An arginine flanked on its helix by a glutamate and an aspartate marks this site on a DUF6894 domain-containing protein from an unclassified Mesorhizobium. Beside the helix lie strands bearing valines and phenylalanines. The binder is an antibody Fv. Every structure and binding outcome here is computed, with nothing measured at the bench.

Target: MNRYFFDVYNSDGQVLDDDGQFFESRDRARAEALRILHDIARDEMPDRDLVKLTVKVRSDGGAQMFEASLILTSGWSA

Starting Fv: VH: EVQLLESGGGLVQPGGSLRLSCAASGFTSLGPGMSWVRQAPGKGLEWVSAISSKGSLIYYADSVKGRFTISRDNSKNTLYLQMNSLRAEDTAVYYCAKRQLILWYWGQGTLVTVSS VL: DIQMTQSPSSLSASVGDRVTITCRASQSIDFRLNWYQQKPGKAPKLLIYAASNRPSGVPSRFSGSGSGTDFTLTISSLQPEDFATYYCQQDITSYPFTFGQGTKVEIK

Co-folded model of the target and the binder:
Amino acid sequence: MNRYFFDVYNSDGQVLDDDGQFFESRDRARAEALRILHDIARDEMPDRDLVKLTVKVRSDGGAQMFEASLILTSGWSA
Amino acid sequence: EVQLLESGGGLVQPGGSLRLSCAASGFTSLGPGMSWVRQAPGKGLEWVSAISSKGSLIYYADSVKGRFTISRDNSKNTLYLQMNSLRAEDTAVYYCAKRQLILWYWGQGTLVTVSS
Amino acid sequence: DIQMTQSPSSLSASVGDRVTITCRASQSIDFRLNWYQQKPGKAPKLLIYAASNRPSGVPSRFSGSGSGTDFTLTISSLQPEDFATYYCQQDITSYPFTFGQGTKVEIK
Repeated sequence: MNRYFFDVYNSDGQVLDDDGQFFESRDRARAEALRILHDIARDEMPDRDLVKLTVKVRSDGGAQMFEASLILTSGWSA
Repeated sequence: EVQLLESGGGLVQPGGSLRLSCAASGFTSLGPGMSWVRQAPGKGLEWVSAISSKGSLIYYADSVKGRFTISRDNSKNTLYLQMNSLRAEDTAVYYCAKRQLILWYWGQGTLVTVSS
Repeated sequence: DIQMTQSPSSLSASVGDRVTITCRASQSIDFRLNWYQQKPGKAPKLLIYAASNRPSGVPSRFSGSGSGTDFTLTISSLQPEDFATYYCQQDITSYPFTFGQGTKVEIK
């Protein structure tokens, strides 16, 4: 098992993960990052014309190993 | 440090009302909302209700729909459960629970007893 | 709703025993399964998250395995403080989530 850190960003700010959590593989850490992103998006997406949410996964040595973003843009047609 | 603290439990007669509170600290606004979970004496855990972090999405278990109202006050970081038309089967310890990123956090619970 | 079924409902064991508890989901939940320990009068305590991971401070004698629908919690050498009720919880989404009915582990 290796430790992974999950930093989360939206248009309002960021939350850096100081604790980190252990996963059996980087594939499981990636899957968890996508679940975190989905959960946050569910709470935020109905309210705005532009939403950008990002999760970044860092390894124990500090290197970023994975990043995913959800971006919603919306507008009335002319 | 992440903390959840419930209050407002007590003894109430059937048909009565009670309002529970859960004070939260150490959580960010990012992530899933909060839930109420209850446990009747000698029984298992039952999810009751949830509200999203922004308050825009609200969910109830069928057993409490129309009788319970979940709400939150983000300026006070507090979750509420208004319980109306209480029945004997609502007797339980009520917990608030939240997932922050990966881990689940629970309060210590508050006891609601509904009896004549 | 995803139904969670635990086996056994209760068991008796001695200090030092290897204990195995199983949990089955009514449909695939991938690896989204948590295990909790609960002692009388206390809130549930998270033991295992994401099927197999231990939070900081949970002893290494607790281990979890499984994916899809079938999951196992193992206590490799039961200690006096491990006599409690254990619950599985699926959280494939953050809400609603559901629990198994619990497994009571008692001293023999």

Numbering runs sequentially along each chain. HC and LC mark the antibody's heavy and light chains, and residues without either label belong to the target. Initially, that central Arg35 pairs with LC Asp91, and Asp39 with HC Arg99. Each mutant is compared with the parent, the best design so far.

The predicted affinity class for LC Asn53Leu with LC Ile92Leu is essentially unaltered. In CDR-L2, the asparagine rests against Met1, while leucine also reaches Phe22, Phe23 and Glu24. In CDR-L3, position 92 loses its faint touch on Arg35. HC Lys54 gains a salt bridge to Glu44, but the added contacts bring no net benefit, and the parent stays.

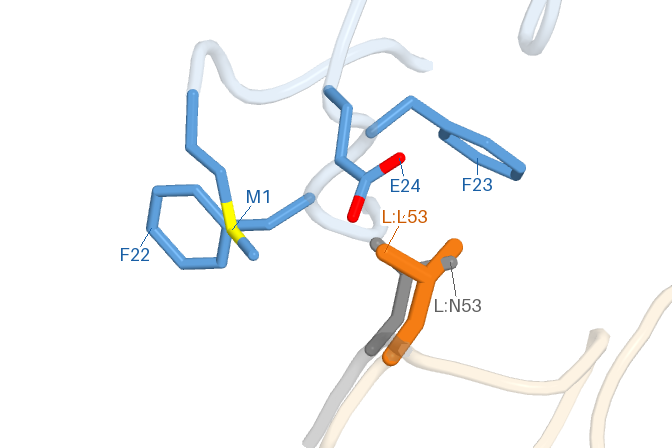
LC Asn53Leu beside Met1, Phe22, Phe23 and Glu24, with the old side chain gray, the new one orange and target residues blue. Each close-up shows one of several predicted models, with close polar atoms joined by dashes; the text goes by what most predictions agree on, which may be fewer bonds.

Given HC Leu30His and HC Leu57Phe, the model expects about the same binding. Leu30, in CDR-H1, lies against strand residues Val8, Asn10, Gln14 and Val15. Histidine keeps both valines, gives up Gln14, reaches Ile40 and hydrogen-bonds to Asn10, suggesting that this partly polar patch accepts a polar ring. HC Phe57 leans on Arg42 just as leucine does. Neither mutation is kept.

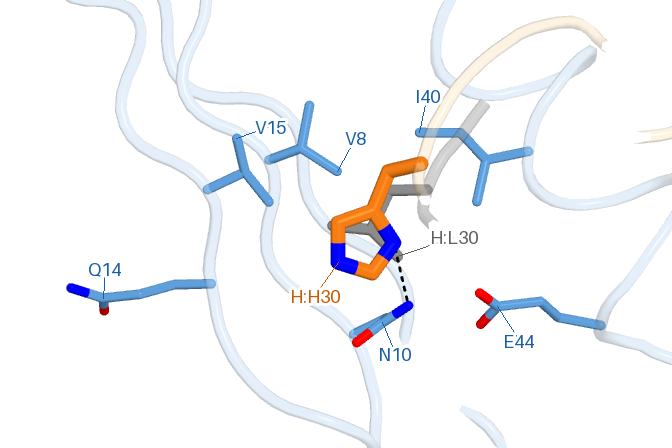
HC Leu30His with Val8, Asn10, Gln14, Val15 and Ile40.

With LC Tyr49His, the mutant is expected to surpass the parent by a wide margin. This framework tyrosine sits against Gln21 and Phe23, hydrogen-bonding to Gln21 and the Phe22 backbone. Histidine only grazes Glu32. Elsewhere, LC Asn53 picks up a hydrogen bond to Gln21, HC Lys54 settles against Glu44, and HC Leu101 leaves Asp17. The smaller ring may let its neighbors seat better, though the contacts alone do not explain so large a gain. This mutant becomes the parent.

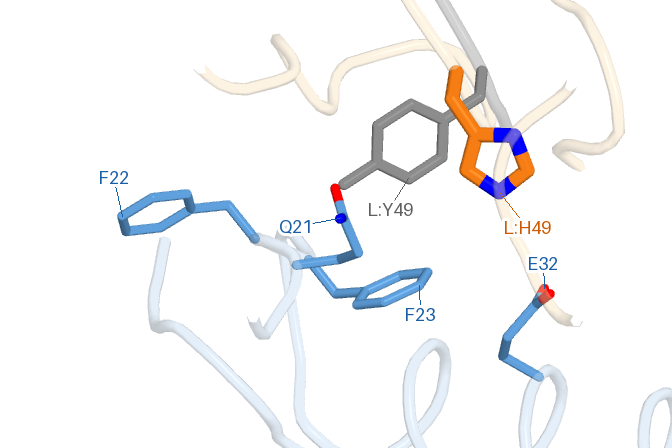
LC Tyr49His with Gln21, Phe22, Phe23 and Glu32.

Our model estimates that LC Arg32Tyr with LC Asn53Ser boosts binding. The CDR-L1 arginine forms a salt bridge with Glu32 but also lies against the like-charged Arg35. Tyrosine gives up the bridge while keeping the Arg35 contact and a hydrogen bond to the Ala31 backbone, plausibly relieving repulsion. LC Ser53 retains the asparagine's bond to the Phe22 backbone and releases Gln21, which LC His49 now touches and hydrogen-bonds. Either mutation could be responsible, and both carry forward.

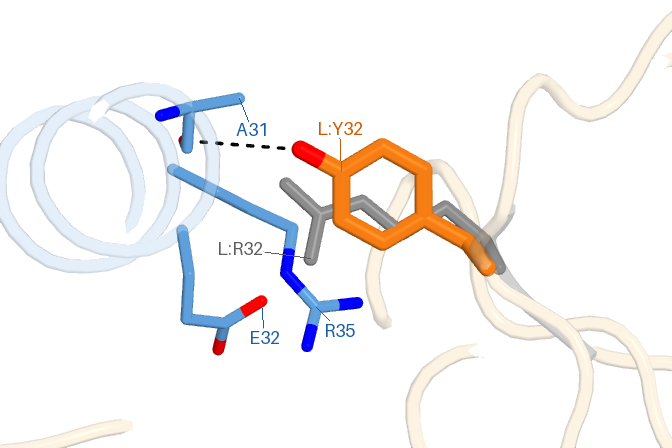
LC Arg32Tyr with Ala31, Glu32 and Arg35.

Following HC Ser53Lys and HC Ile102Gln, predicted binding falls sharply. In CDR-H2, lysine trades the serine's light contact with Asp43 for a salt bridge to Glu44, while HC Lys54 stops resting on that glutamate. In CDR-H3, Ile102 reaches Phe6, Gln21, Glu32 and Ile36, but glutamine holds only the polar Gln21 and Glu32. Lost hydrophobic contact is a likely cost, although the lysine may contribute. The parent stands.

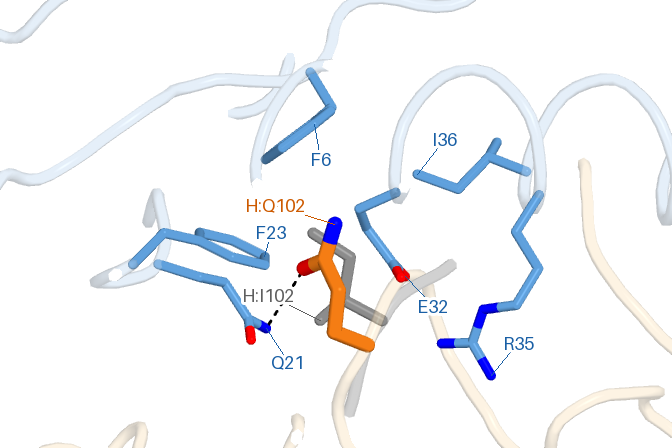
HC Ile102Gln with Phe6, Gln21, Phe23, Glu32, Arg35 and Ile36.

For LC Ile92Leu alone, the predicted affinity class is unchanged. Both isomers merely brush Arg35, so moving the side-chain branch probably matters little at this edge of the interface. Isoleucine stays.

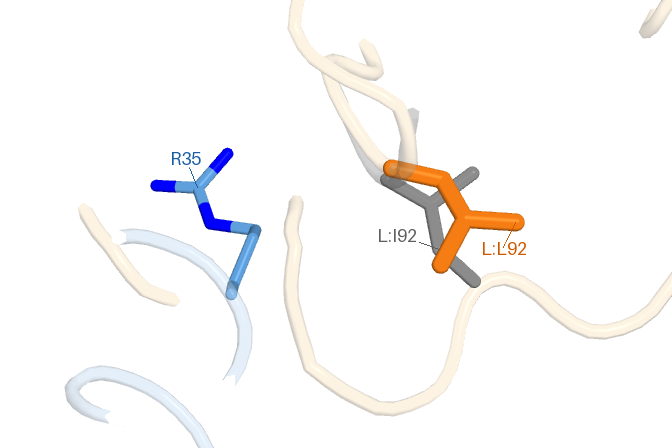
LC Ile92Leu near Arg35.

Given LC Phe31Trp and LC Ala51Gln, the model expects diminished binding. Tryptophan covers the same helix residues as phenylalanine, Arg28 and Ala31, and glutamine turns the alanine's slight contact with Arg28 into a hydrogen bond. However, LC Tyr32 loses its bond to the Ala31 backbone, and LC His49 loses both its Gln21 bond and its contact with Phe23. The combined bulk may push these neighbors out of place. Both mutations are dropped.

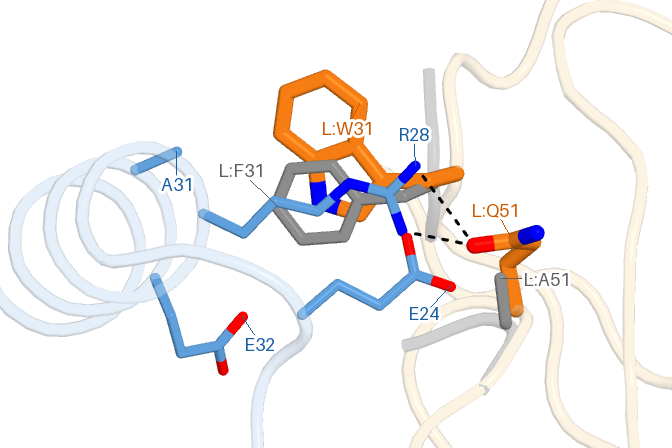
LC Phe31Trp and LC Ala51Gln with Glu24, Arg28, Ala31 and Glu32.

With HC Leu30Met and LC Ser52Arg, the mutant is expected to fall short of the parent. Methionine keeps the leucine's current partners, Val8, Asn10 and Val15, and adds Gln14. The CDR-L2 serine hydrogen-bonds to both Glu24 and Arg28, whereas arginine forms a salt bridge with Glu24 and abandons Arg28. LC Tyr32 again loses its backbone bond, and LC Ala50 leaves Phe23. A long cation may fit poorly where a small hydroxyl serves both charges, but methionine cannot be cleared. The parent is retained.

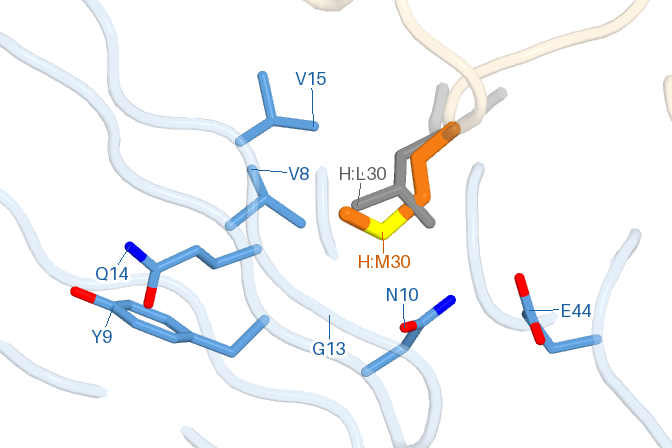
HC Leu30Met with Val8, Tyr9, Asn10, Gly13, Gln14 and Val15.

Our model estimates that HC Ser56Ala with LC Arg54Lys makes little difference to binding. HC position 56 skims Asp43 and Pro46 with or without its hydroxyl, and LC position 54 loses a marginal contact with Gln21. HC Ile102 gains contact with Phe23. Both mutated positions appear peripheral, and neither change is adopted.

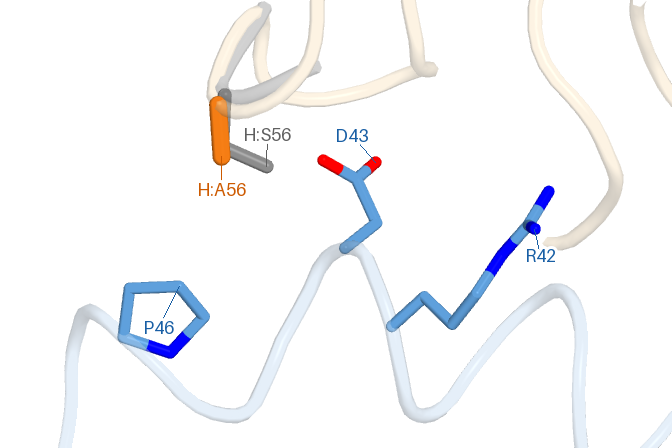
HC Ser56Ala with Arg42, Asp43 and Pro46.

Following HC Leu101Met and HC Ile102Lys, predicted binding is greatly reduced. In the parent, Leu101 lies against Val8 and Ile36, beside Ile102 in its niche between strands and helix. The mutant cannot be placed reliably on the target, so its contacts are unknown. A charge near Phe6 and Ile36 would plausibly be costly, echoing the glutamine mutant, though the methionine's share is unresolved. The parent stays.

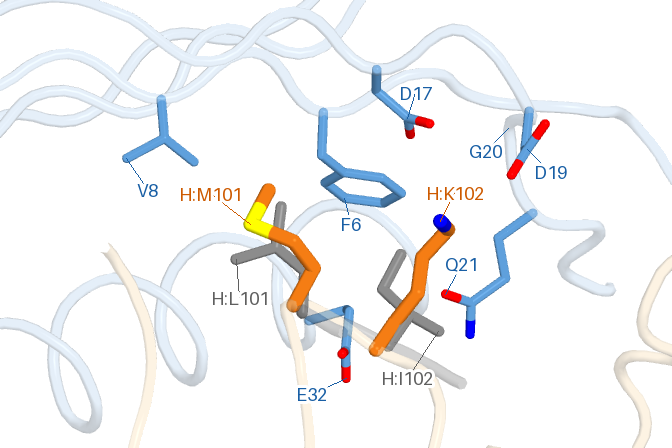
HC Leu101Met and HC Ile102Lys with Phe6, Val8, Asp17, Gln21 and Glu32.

The predicted affinity class for HC Leu30Ile with HC Lys54Arg is improved. Isoleucine keeps Val8, Asn10 and Val15 and extends to Tyr9, Gln14 and Ile40. Arginine exchanges the lysine's salt bridge with Glu44 for one with Asp12 in a target loop, while still touching Glu44 and remaining near the like-charged Arg48. A better-fitting branch, the new charge pairing or both could explain the gain. The pair enters the parent.

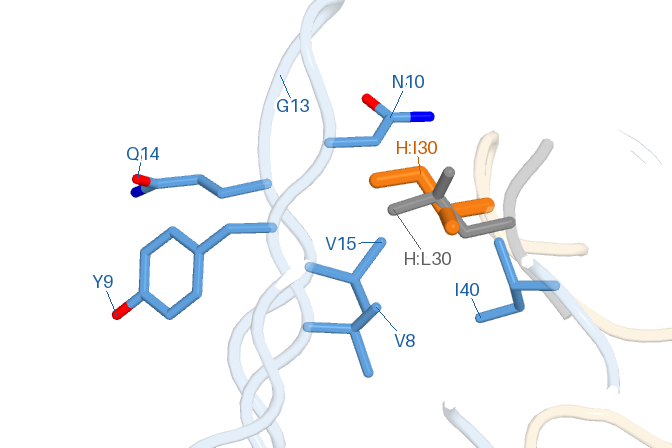
HC Leu30Ile with Val8, Tyr9, Asn10, Gln14, Val15 and Ile40.

Given HC Ser29Leu and HC Ser53Gly, the model expects much weaker binding. Ser29 just reaches Val15, and leucine spreads toward Asn10, Asp12, Gly13 and Gln14 without firm contact anywhere. Glycine loses the backbone hydrogen bond between Ser53 and Asp43. Also gone are the HC Arg54 bridge to Asp12, the HC Leu101 contact with Ile36 and the LC Ala50 backbone bond to Arg28. Losses this scattered suggest the whole Fv shifts, perhaps through crowding at 29 or a looser CDR-H2. Both serines remain.

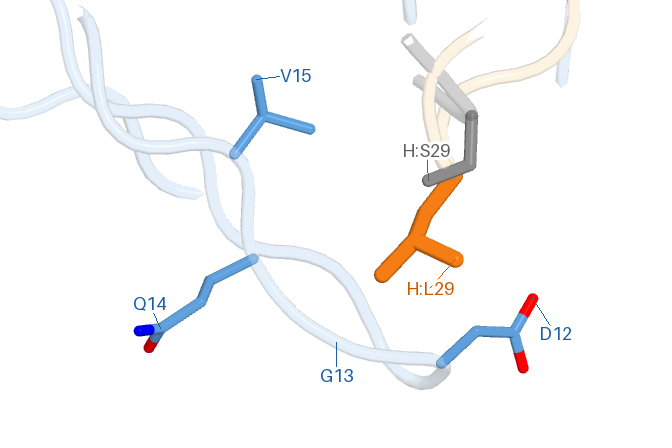
HC Ser29Leu with Asp12, Gly13, Gln14 and Val15.

With HC Gln100Ala, the mutant is expected to roughly equal the parent. Although this position sits between CDR-H3 residues that engage the target, neither glutamine nor alanine makes a lasting contact, which probably explains the tolerance. Glutamine stays.

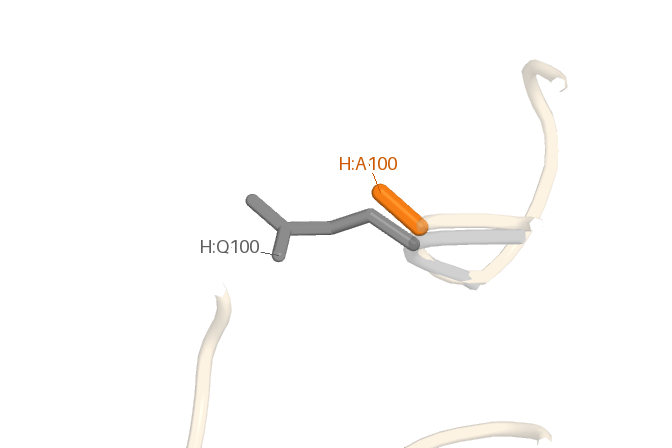
HC Gln100Ala, with no target residue near enough to draw.

Our model estimates that HC Ile102Val with HC Leu103Ile leaves binding about level. Valine keeps Phe6, Gln21 and Glu32 and swaps Ile36 for Phe23, while position 103 still rests on Gln21. HC Leu101 moves from Val8 toward Asp17, and the HC Arg54 bridge to Asp12 and LC His49 bond to Gln21 disappear. Those polar links seem dispensable here, and the niche at 102 appears to accept a smaller hydrophobe. The parent is unchanged.

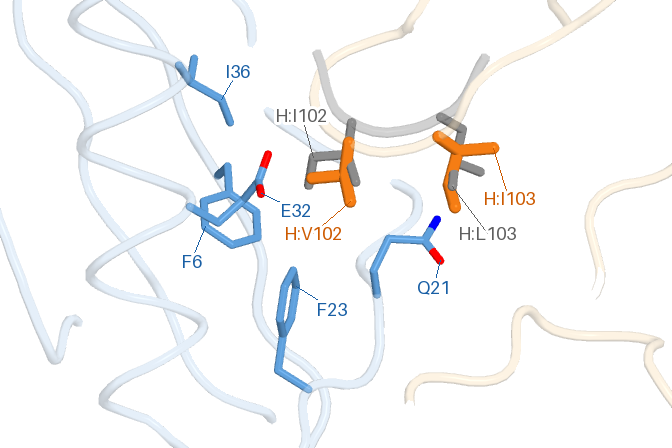
HC Ile102Val and HC Leu103Ile with Phe6, Gln21, Phe23, Glu32 and Ile36.

Following HC Gly33Tyr, predicted binding is reduced. The CDR-H1 glycine has no stable target contact. Tyrosine only grazes Arg42, and LC Tyr95 gains a hydrogen bond to that arginine. These contacts do not account for the loss, though the large ring might strain the surrounding loops. Glycine is retained.

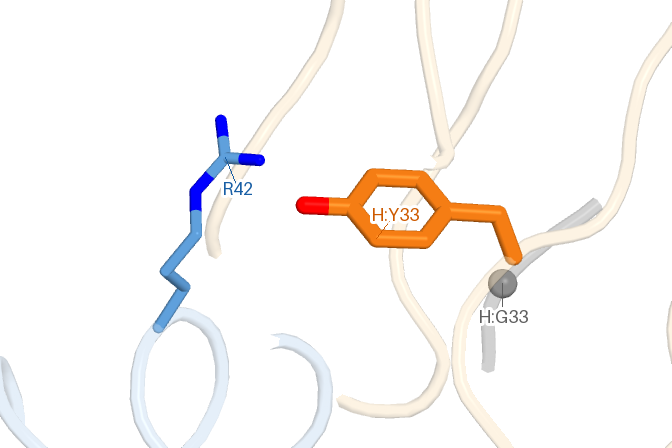
HC Gly33Tyr near Arg42.

The best design overall carries HC Leu30Ile and Lys54Arg with LC Arg32Tyr, Tyr49His and Asn53Ser. It is predicted to bind far better than the starting Fv, with moderate confidence in the modelled interface.

Final Fv: VH: EVQLLESGGGLVQPGGSLRLSCAASGFTSIGPGMSWVRQAPGKGLEWVSAISSRGSLIYYADSVKGRFTISRDNSKNTLYLQMNSLRAEDTAVYYCAKRQLILWYWGQGTLVTVSS VL: DIQMTQSPSSLSASVGDRVTITCRASQSIDFYLNWYQQKPGKAPKLLIHAASSRPSGVPSRFSGSGSGTDFTLTISSLQPEDFATYYCQQDITSYPFTFGQGTKVEIK

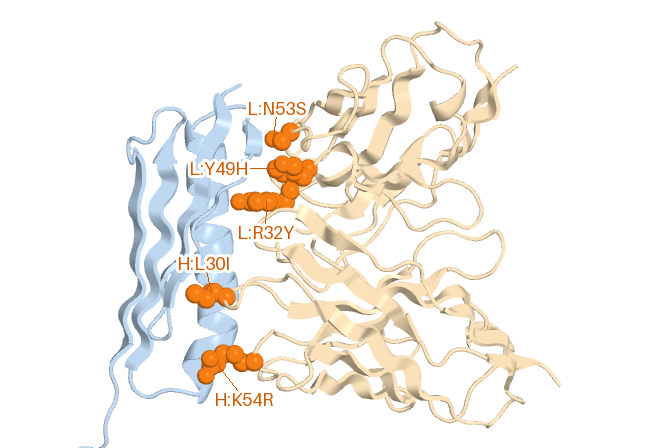
The final complex, with the target pale blue, the binder pale orange and side chains that differ from the start as orange spheres.

For this target, the predictions favor branched hydrophobic side chains against the strands and adjoining helix: HC Ile30 over Val8, Val15 and Ile40, HC Leu101 against Val8 and Ile36, and isoleucine or valine at HC 102 beside Phe6. Along the helix, the favored design pairs HC Arg99 with Asp39 and LC Asp91 with Arg35, although neither is varied here. It also sets a neutral aromatic, LC Tyr32, against Arg35, while HC Ser53 holds Asp43 and HC Arg54 reaches Asp12.

From Gln21 to Arg28, the predictions favor compact side chains. The clearest single preference is histidine over tyrosine at LC 49, accompanied in the best design by alanine at LC 50 and 51 and serine at LC 52 and 53. LC 92 and HC 100 tolerate the changes tried.

The predictions argue against tyrosine at HC 33. Less certainly, because the evidence comes from paired mutations, they disfavor polar or charged residues at HC 102, replacing HC Ser53, and extra bulk at HC 29 or LC 31, 51 and 52. A new salt bridge or hydrogen bond is no guarantee of better predicted binding, especially when neighboring residues lose their hold.